Designing a minibinder for a rhizobial peptidase domain

The target is a Peptidase S24/S26A/S26B/S26C domain-containing protein from the Rhizobium/Agrobacterium group.

Target sequence: MSNFLASAIPAETIMSDRLRIRMVDGDGMAPDLCGLRDYVMILPVDRYHCDGVYLVDRGFGGTLYRADRSDRRETPIRMRLDNPCYHRGADHGYSYFTLEKFNEMVLGFVVANIKVTNEPMLREAMGA

Starting binder: MSEIAKIIQKLLKEAIEEFKKRNGKDDFSDDDIKEILKILKEKFKENGLSDPLKININENIKIS

Predicted complex (target, then binder):
Amino acid sequence: MSNFLASAIPAETIMSDRLRIRMVDGDGMAPDLCGLRDYVMILPVDRYHCDGVYLVDRGFGGTLYRADRSDRRETPIRMRLDNPCYHRGADHGYSYFTLEKFNEMVLGFVVANIKVTNEPMLREAMGA
Amino acid sequence: MSEIAKIIQKLLKEAIEEFKKRNGKDDFSDDDIKEILKILKEKFKENGLSDPLKININENIKIS
């Protein structure tokens, strides 16, 4: 009936064209989302819609950033990693973009996250 | 792909199919996405996964 092992789907490719599951990578969204443990559910988008966490490709593959509106007229979108260790410096970790540039880079919007809160319990439940 | 990702993908597929059956449609609005995610949360509970896996749904989705 269901043979998900034989059709192992990459995290960014799911049965629905609109929803993708992706494992969190790196420490950019820590401590709330831990790399190689937690997951995000991503709706593909090609433009800025609302404030939130986006998957954005700056030329090196998709990375999660929190984006909102800036107070800069020429670059109305700002984004940064959630992890406070990256909030140092004059811009507090923000990068600023035109709407056009952001829309060129954006891949998706995070509609949910899934945190693994008890890995031994999860492994036992999966094994049962 | 990890075993965890495979289970989440399986349950997501089931949640999407259940939503389609309940509503008779393939186009998803912002509210439909939230409903699919609520069904997924129910699937976690039914499978004994709601304690080791916590889903947090973005209630402020405005993609449409």
């Amino acid at each position: 009936m269901s043979n998900f092992l034989a059709s192992a789907i990459p995290a960014e490719t799911i049965m629905s064209d609109r929803l993708r599951i992706r494992m969190v990578d790196g420490d950019g969204m820590a401590p709330d989302l831990c790399g190689l443990r937690d997951y995000v559910m991503i709706l593909p988008v090609d433009r800025y819609h609302c404030d939130g966490v986006y998957l954005v490709d700056r030329g090196f593959g998709g990375t999660l950033y929190r984006a909102d509106r800036s107070d800069r007229r020429e670059t109305p979108i700002r984004m940064r990693l959630d992890n406070p260790c990256y909030h140092r410096g004059a811009d507090h970790g923000y990068s600023y973009f035109t709407l056009e540039k952001f829309n060129e880079m954006v891949l998706g919007f995070v509609v949910a996250n899934i945190k693994v809160t008890n890995e031994p319990m999860l492994r036992e439940a999966m094994g049962a | 792909m990890s075993e965890i990702a495979k289970i989440i993908q399986k349950l997501l597929k089931e949640a999407i199919e259940e939503f389609k059956k309940r509503n008779g449609k393939d186009d998803f609005s912002d509210d439909d996405i939230k409903e699919i995610l609520k069904i997924l949360k129910e699937k976690f509970k039914e499978n004994g996964l709601s304690d080791p896996l916590k889903i947090n749904i973005n209630e402020n989705i405005k993609i449409s």

All structures here are computed, and each effect comes from comparing predicted interfaces, not from measurement.

Problem: What does I55H do in the binder's strand?

Solution: The predicted effect is neutral. Ile55 lies against the target's Ile114, whereas histidine meets Asn113 and the binder shifts position. The starting design remains the incumbent, the best so far, and each step builds on the incumbent.

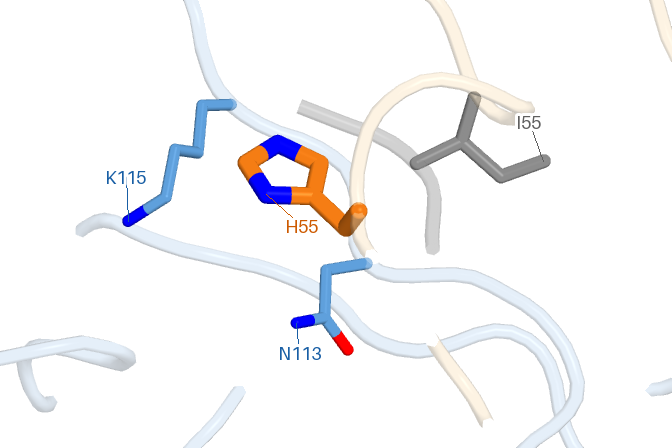
I55H near target Asn113 and Lys115, with the old binder overlaid on the new pose, the old side chain gray, the new one orange and target residues blue. Dashes in these pictures mark polar contacts in a single prediction; some don't hold up in repeat predictions, and the text doesn't count them.

Problem: How does L37Q, in the binder's second helix, fare?

Solution: It is computed to make little difference. Leucine covers the target's nonpolar Met41, Val111 and Ala112. Glutamine keeps the Met41 contact and hydrogen-bonds to the Val111 backbone, perhaps offsetting the lost packing. Leucine stays.

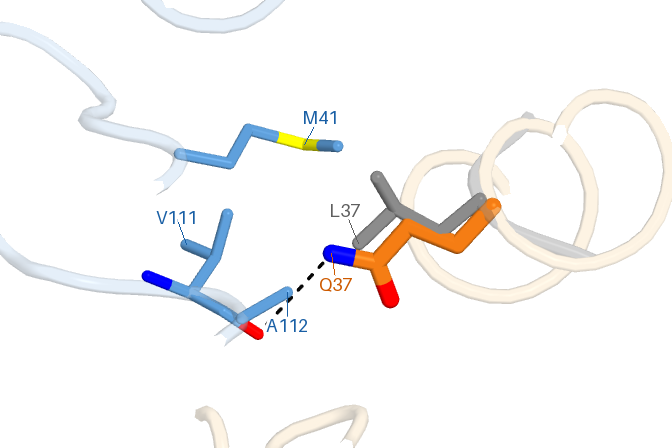
L37Q with target Met41, Val111 and Ala112.

Problem: What follows from Q9R in the first helix?

Solution: Binding is about as likely as before, by the model. Both side chains rest on the target's Ile21, and arginine's added hydrogen bond to that residue's backbone is not enough to displace the incumbent.

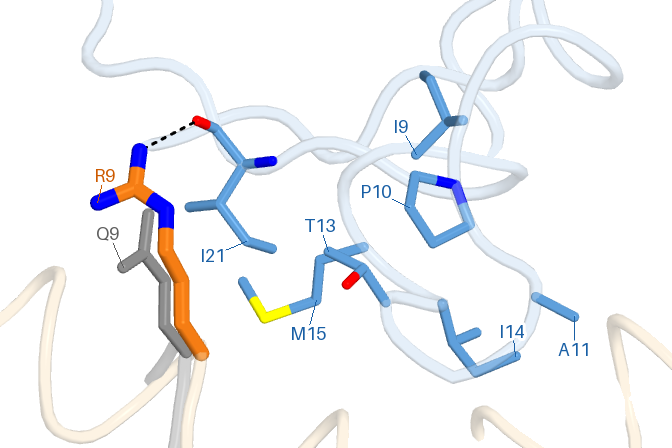
Q9R with target Ile21 and residues including Ile9, Ile14 and Met15.

Problem: Does I16T, farther along that helix, matter?

Solution: The prediction hardly moves. Isoleucine sits against the target's Ser16, which the smaller threonine only grazes, so this contact seems dispensable. The swap is not kept.

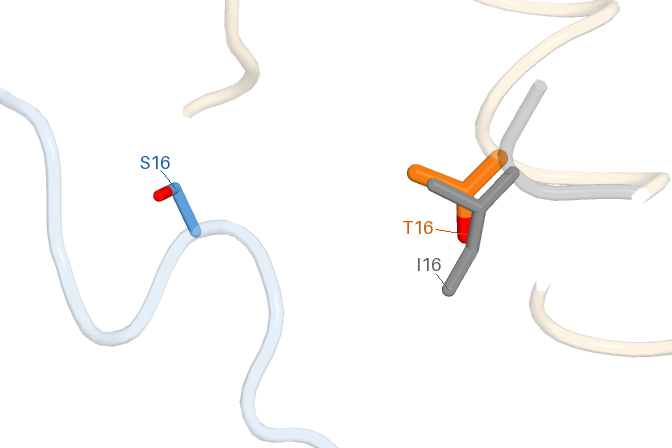
I16T with target Ser16.

Problem: What about I36Q in the second helix?

Solution: There is no predicted gain or loss. Neither residue holds a lasting contact with the target, which may be why a polar group is tolerated. The incumbent stands.

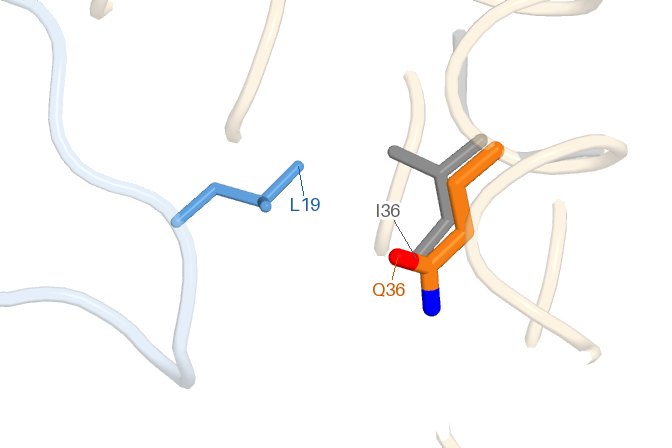
I36Q with target Leu19.

Problem: A5G removes a methyl group from the first helix. With what result?

Solution: The computed effect is negligible. Alanine leans on the target's Tyr39, while glycine just brushes Tyr39 and Ile21. The methyl appears to add little, though it is retained.

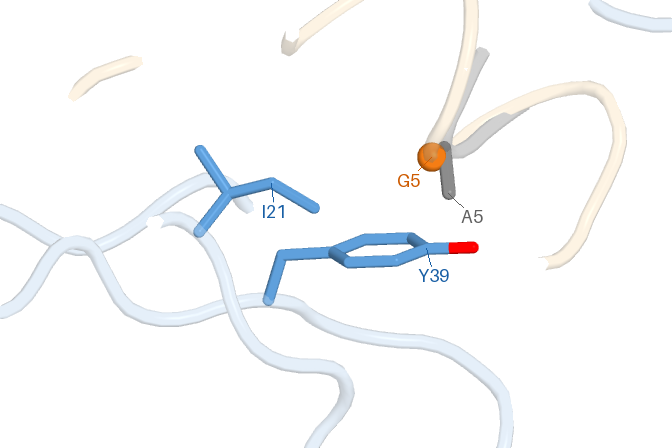
A5G with target Ile21 and Tyr39.

Problem: How does L37K compare with the incumbent?

Solution: It is computed to be unfavorable, and is dropped. Like glutamine, lysine hydrogen-bonds to the target's Val111 backbone, but it gives up all of leucine's packing, including that on Met41. Bringing a charge into this nonpolar patch probably carries a cost that neutral glutamine avoids.

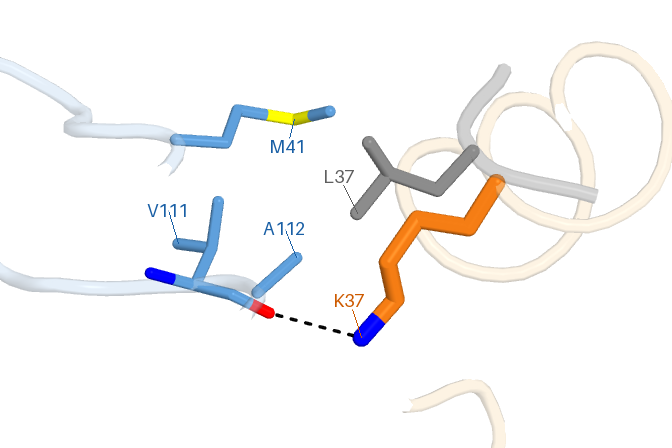
L37K with target Met41, Val111 and Ala112.

Problem: What happens with F44L in the second helix?

Solution: The predicted effect is close to nil. The phenylalanine ring reaches the target's Ile114, while leucine has no consistent partner there. The contacts do not explain why this goes unpenalized, and Phe44 stays.

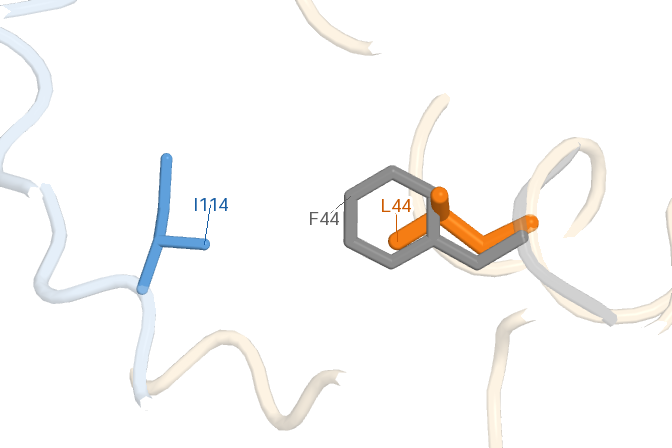
F44L with target Ile114.

Problem: What does G48A do in the loop after that helix?

Solution: This design is less likely to bind, by the model. Glycine scarcely meets the target's Ala125 and alanine makes no stable contact, so local packing explains little. Glycine can adopt backbone angles that strain other residues, and the loop may need that freedom. It is kept.

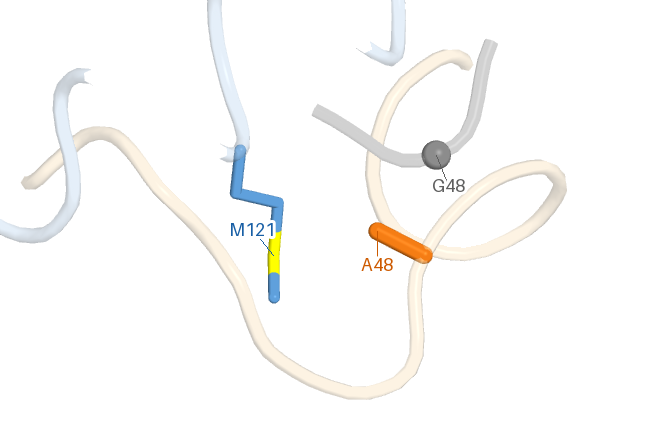
G48A with target Met121.

Problem: N56E puts a negative charge on the binder's strand. How does it fare?

Solution: The predicted effect is positive. Glutamate preserves asparagine's hydrogen bonds to the target's Asn113, including the backbone pairing, and also packs against Lys115 and forms a salt bridge with it. That attraction plausibly outweighs repulsion from the target's nearby Asp32. The Glu56 design becomes the incumbent.

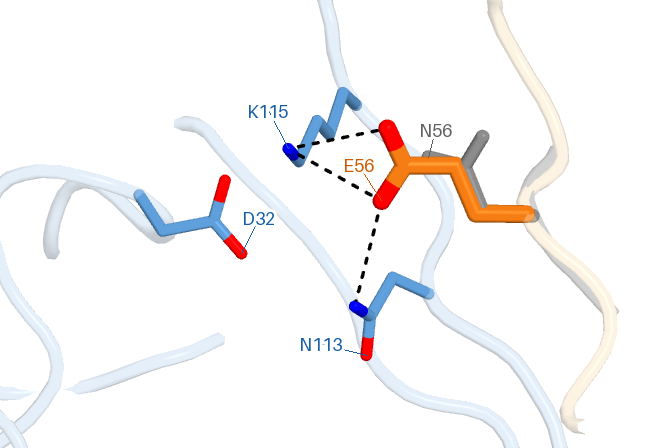
N56E with target Asp32, Asn113 and Lys115.

Problem: What comes of S64N at the binder's C-terminus?

Solution: The computed outcome is essentially unchanged. Neither small polar residue engages the target persistently, and serine remains.

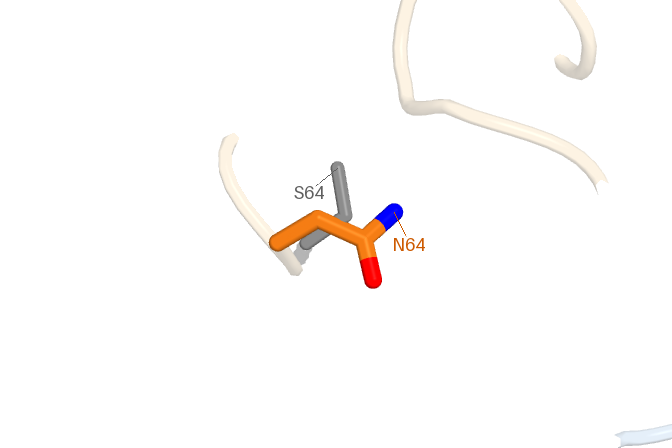
S64N, with no target residue near enough to draw.

Problem: What is the effect of I33V in the second helix?

Solution: The model finds binding about equally likely. Valine, one carbon smaller, still meets the target's Leu43 and Val111 and also touches Leu19. Either branched nonpolar residue seems to suit this patch, and the incumbent holds.

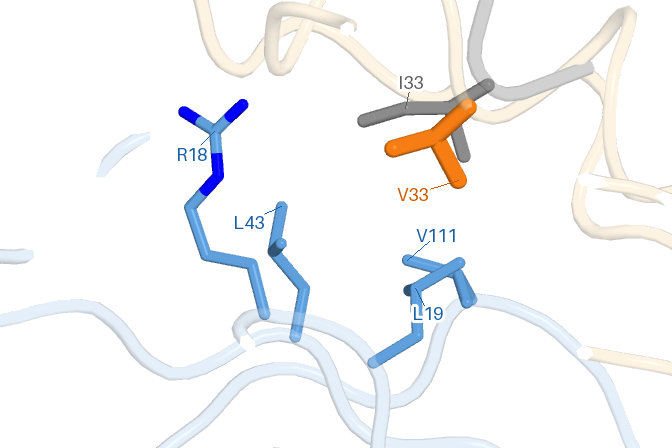
I33V with target Arg18, Leu19, Leu43 and Val111.

Problem: What does P52Y do in the loop leading into the strand?

Solution: It brings a predicted gain. Tyrosine keeps proline's backbone hydrogen bonds to the target's Thr117 and its contacts with Met121 and Leu122, while trading Asn118 for Ala125. The binder's Leu49 also gains Leu122, and its Ile4 gains Glu119 and Arg123. Fuller coverage of this target helix is a likely reason. The new incumbent carries Tyr52 and Glu56.

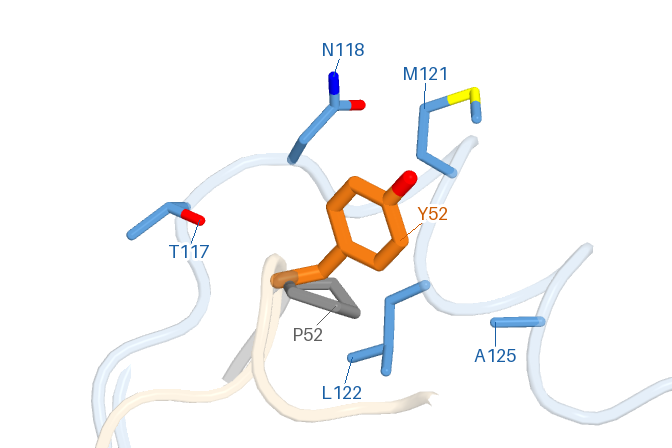
P52Y with target Thr117, Asn118, Met121, Leu122 and Ala125.

Problem: And I4Y, near the start of the first helix?

Solution: The predicted effect is negative. Both residues contact the target's Tyr39, Glu119, Leu122, Arg123 and Met126, and tyrosine even adds hydrogen bonds to Glu119 and Arg123. Elsewhere, binder Leu49 loses Leu122 and binder Ile55 loses Ile114. The larger ring may disturb neighboring packing, though the contacts do not settle the cause. Ile4 stays.

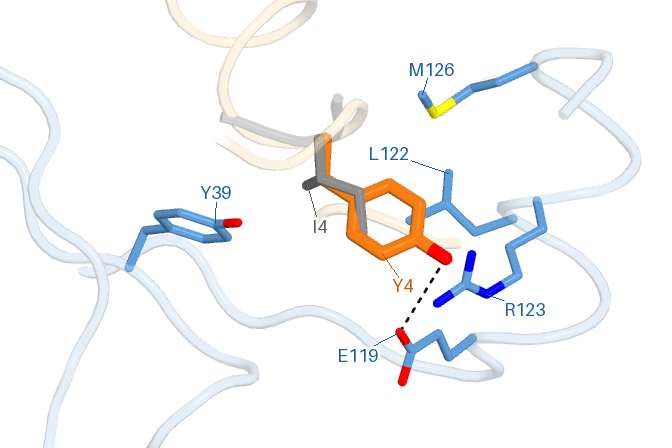
I4Y with target Tyr39, Glu119, Leu122, Arg123 and Met126.

Problem: How does I55V fare in the strand?

Solution: It is computed to be neutral. In this incumbent, isoleucine packs against the target's Ala112 and Ile114, while valine only skims Ala112 and Asn113. Together with the histidine result, this suggests an undemanding position. The swap is set aside.

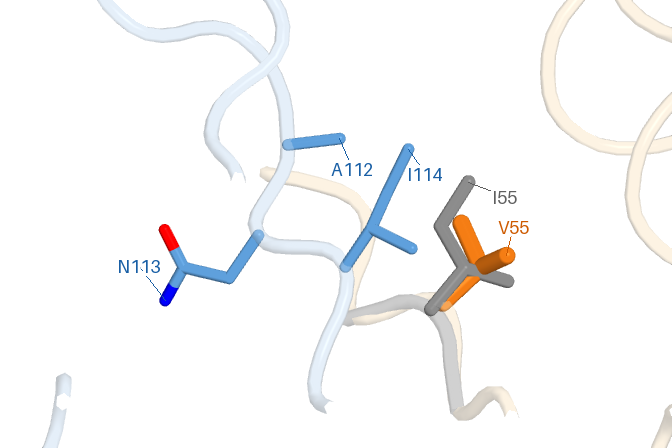
I55V with target Ala112, Asn113 and Ile114.

Problem: What does the larger ring of Y52W do?

Solution: It yields no clear predicted change. Tryptophan keeps the backbone bonds to the target's Thr117, covers Met121, Leu122 and Ala125, and adds Asn118. Either aromatic ring seems sufficient, so tyrosine remains.

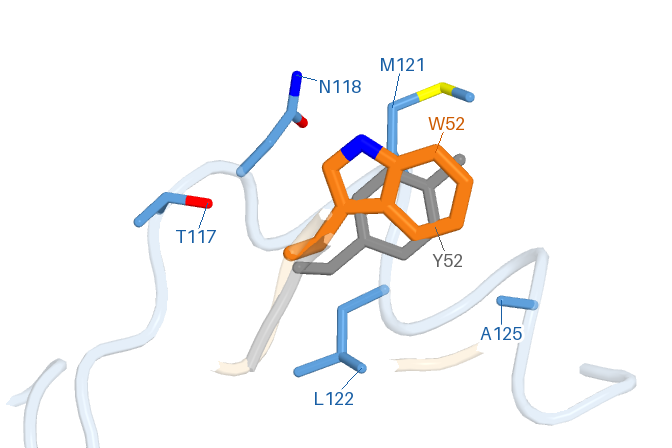
Y52W with target Thr117, Asn118, Met121, Leu122 and Ala125.

The best design overall is N56E+P52Y. It shows a large predicted gain over the start, and its interface is modelled with confidence.

Final binder: MSEIAKIIQKLLKEAIEEFKKRNGKDDFSDDDIKEILKILKEKFKENGLSDYLKIEINENIKIS

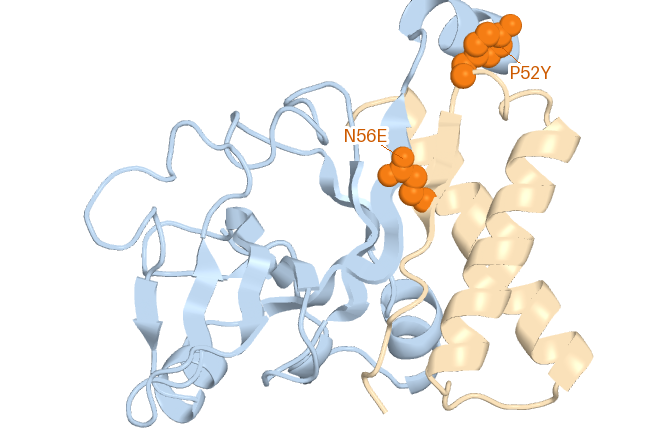
The whole final complex, with the target pale blue, the binder pale orange and the side chains changed from the start as orange spheres.

What does this target want? The predictions favor a binder whose residues 52, 54, 56 and 58 pair backbone to backbone with the target's Thr117, Lys115, Asn113 and Val111. Along that stretch they favor glutamate at 56, facing Lys115, and an aromatic ring at 52, lying on the target helix at Met121, Leu122 and Ala125.

Nonpolar binder side chains supply much of the rest: Ile4 against that same helix and Tyr39, Ile8 and Leu12 over Ile21 and Met41, Leu37 over Met41, Val111 and Ala112, and Ile63 by Leu43 and Phe109. Of these, 8, 12 and 63 are untested. Positions 5, 9, 16, 33, 36, 44, 55 and 64 tolerate the swaps tried. The predictions argue against lysine at 37, tyrosine at 4 and alanine in place of Gly48, and an extra hydrogen bond does not by itself guarantee a predicted gain.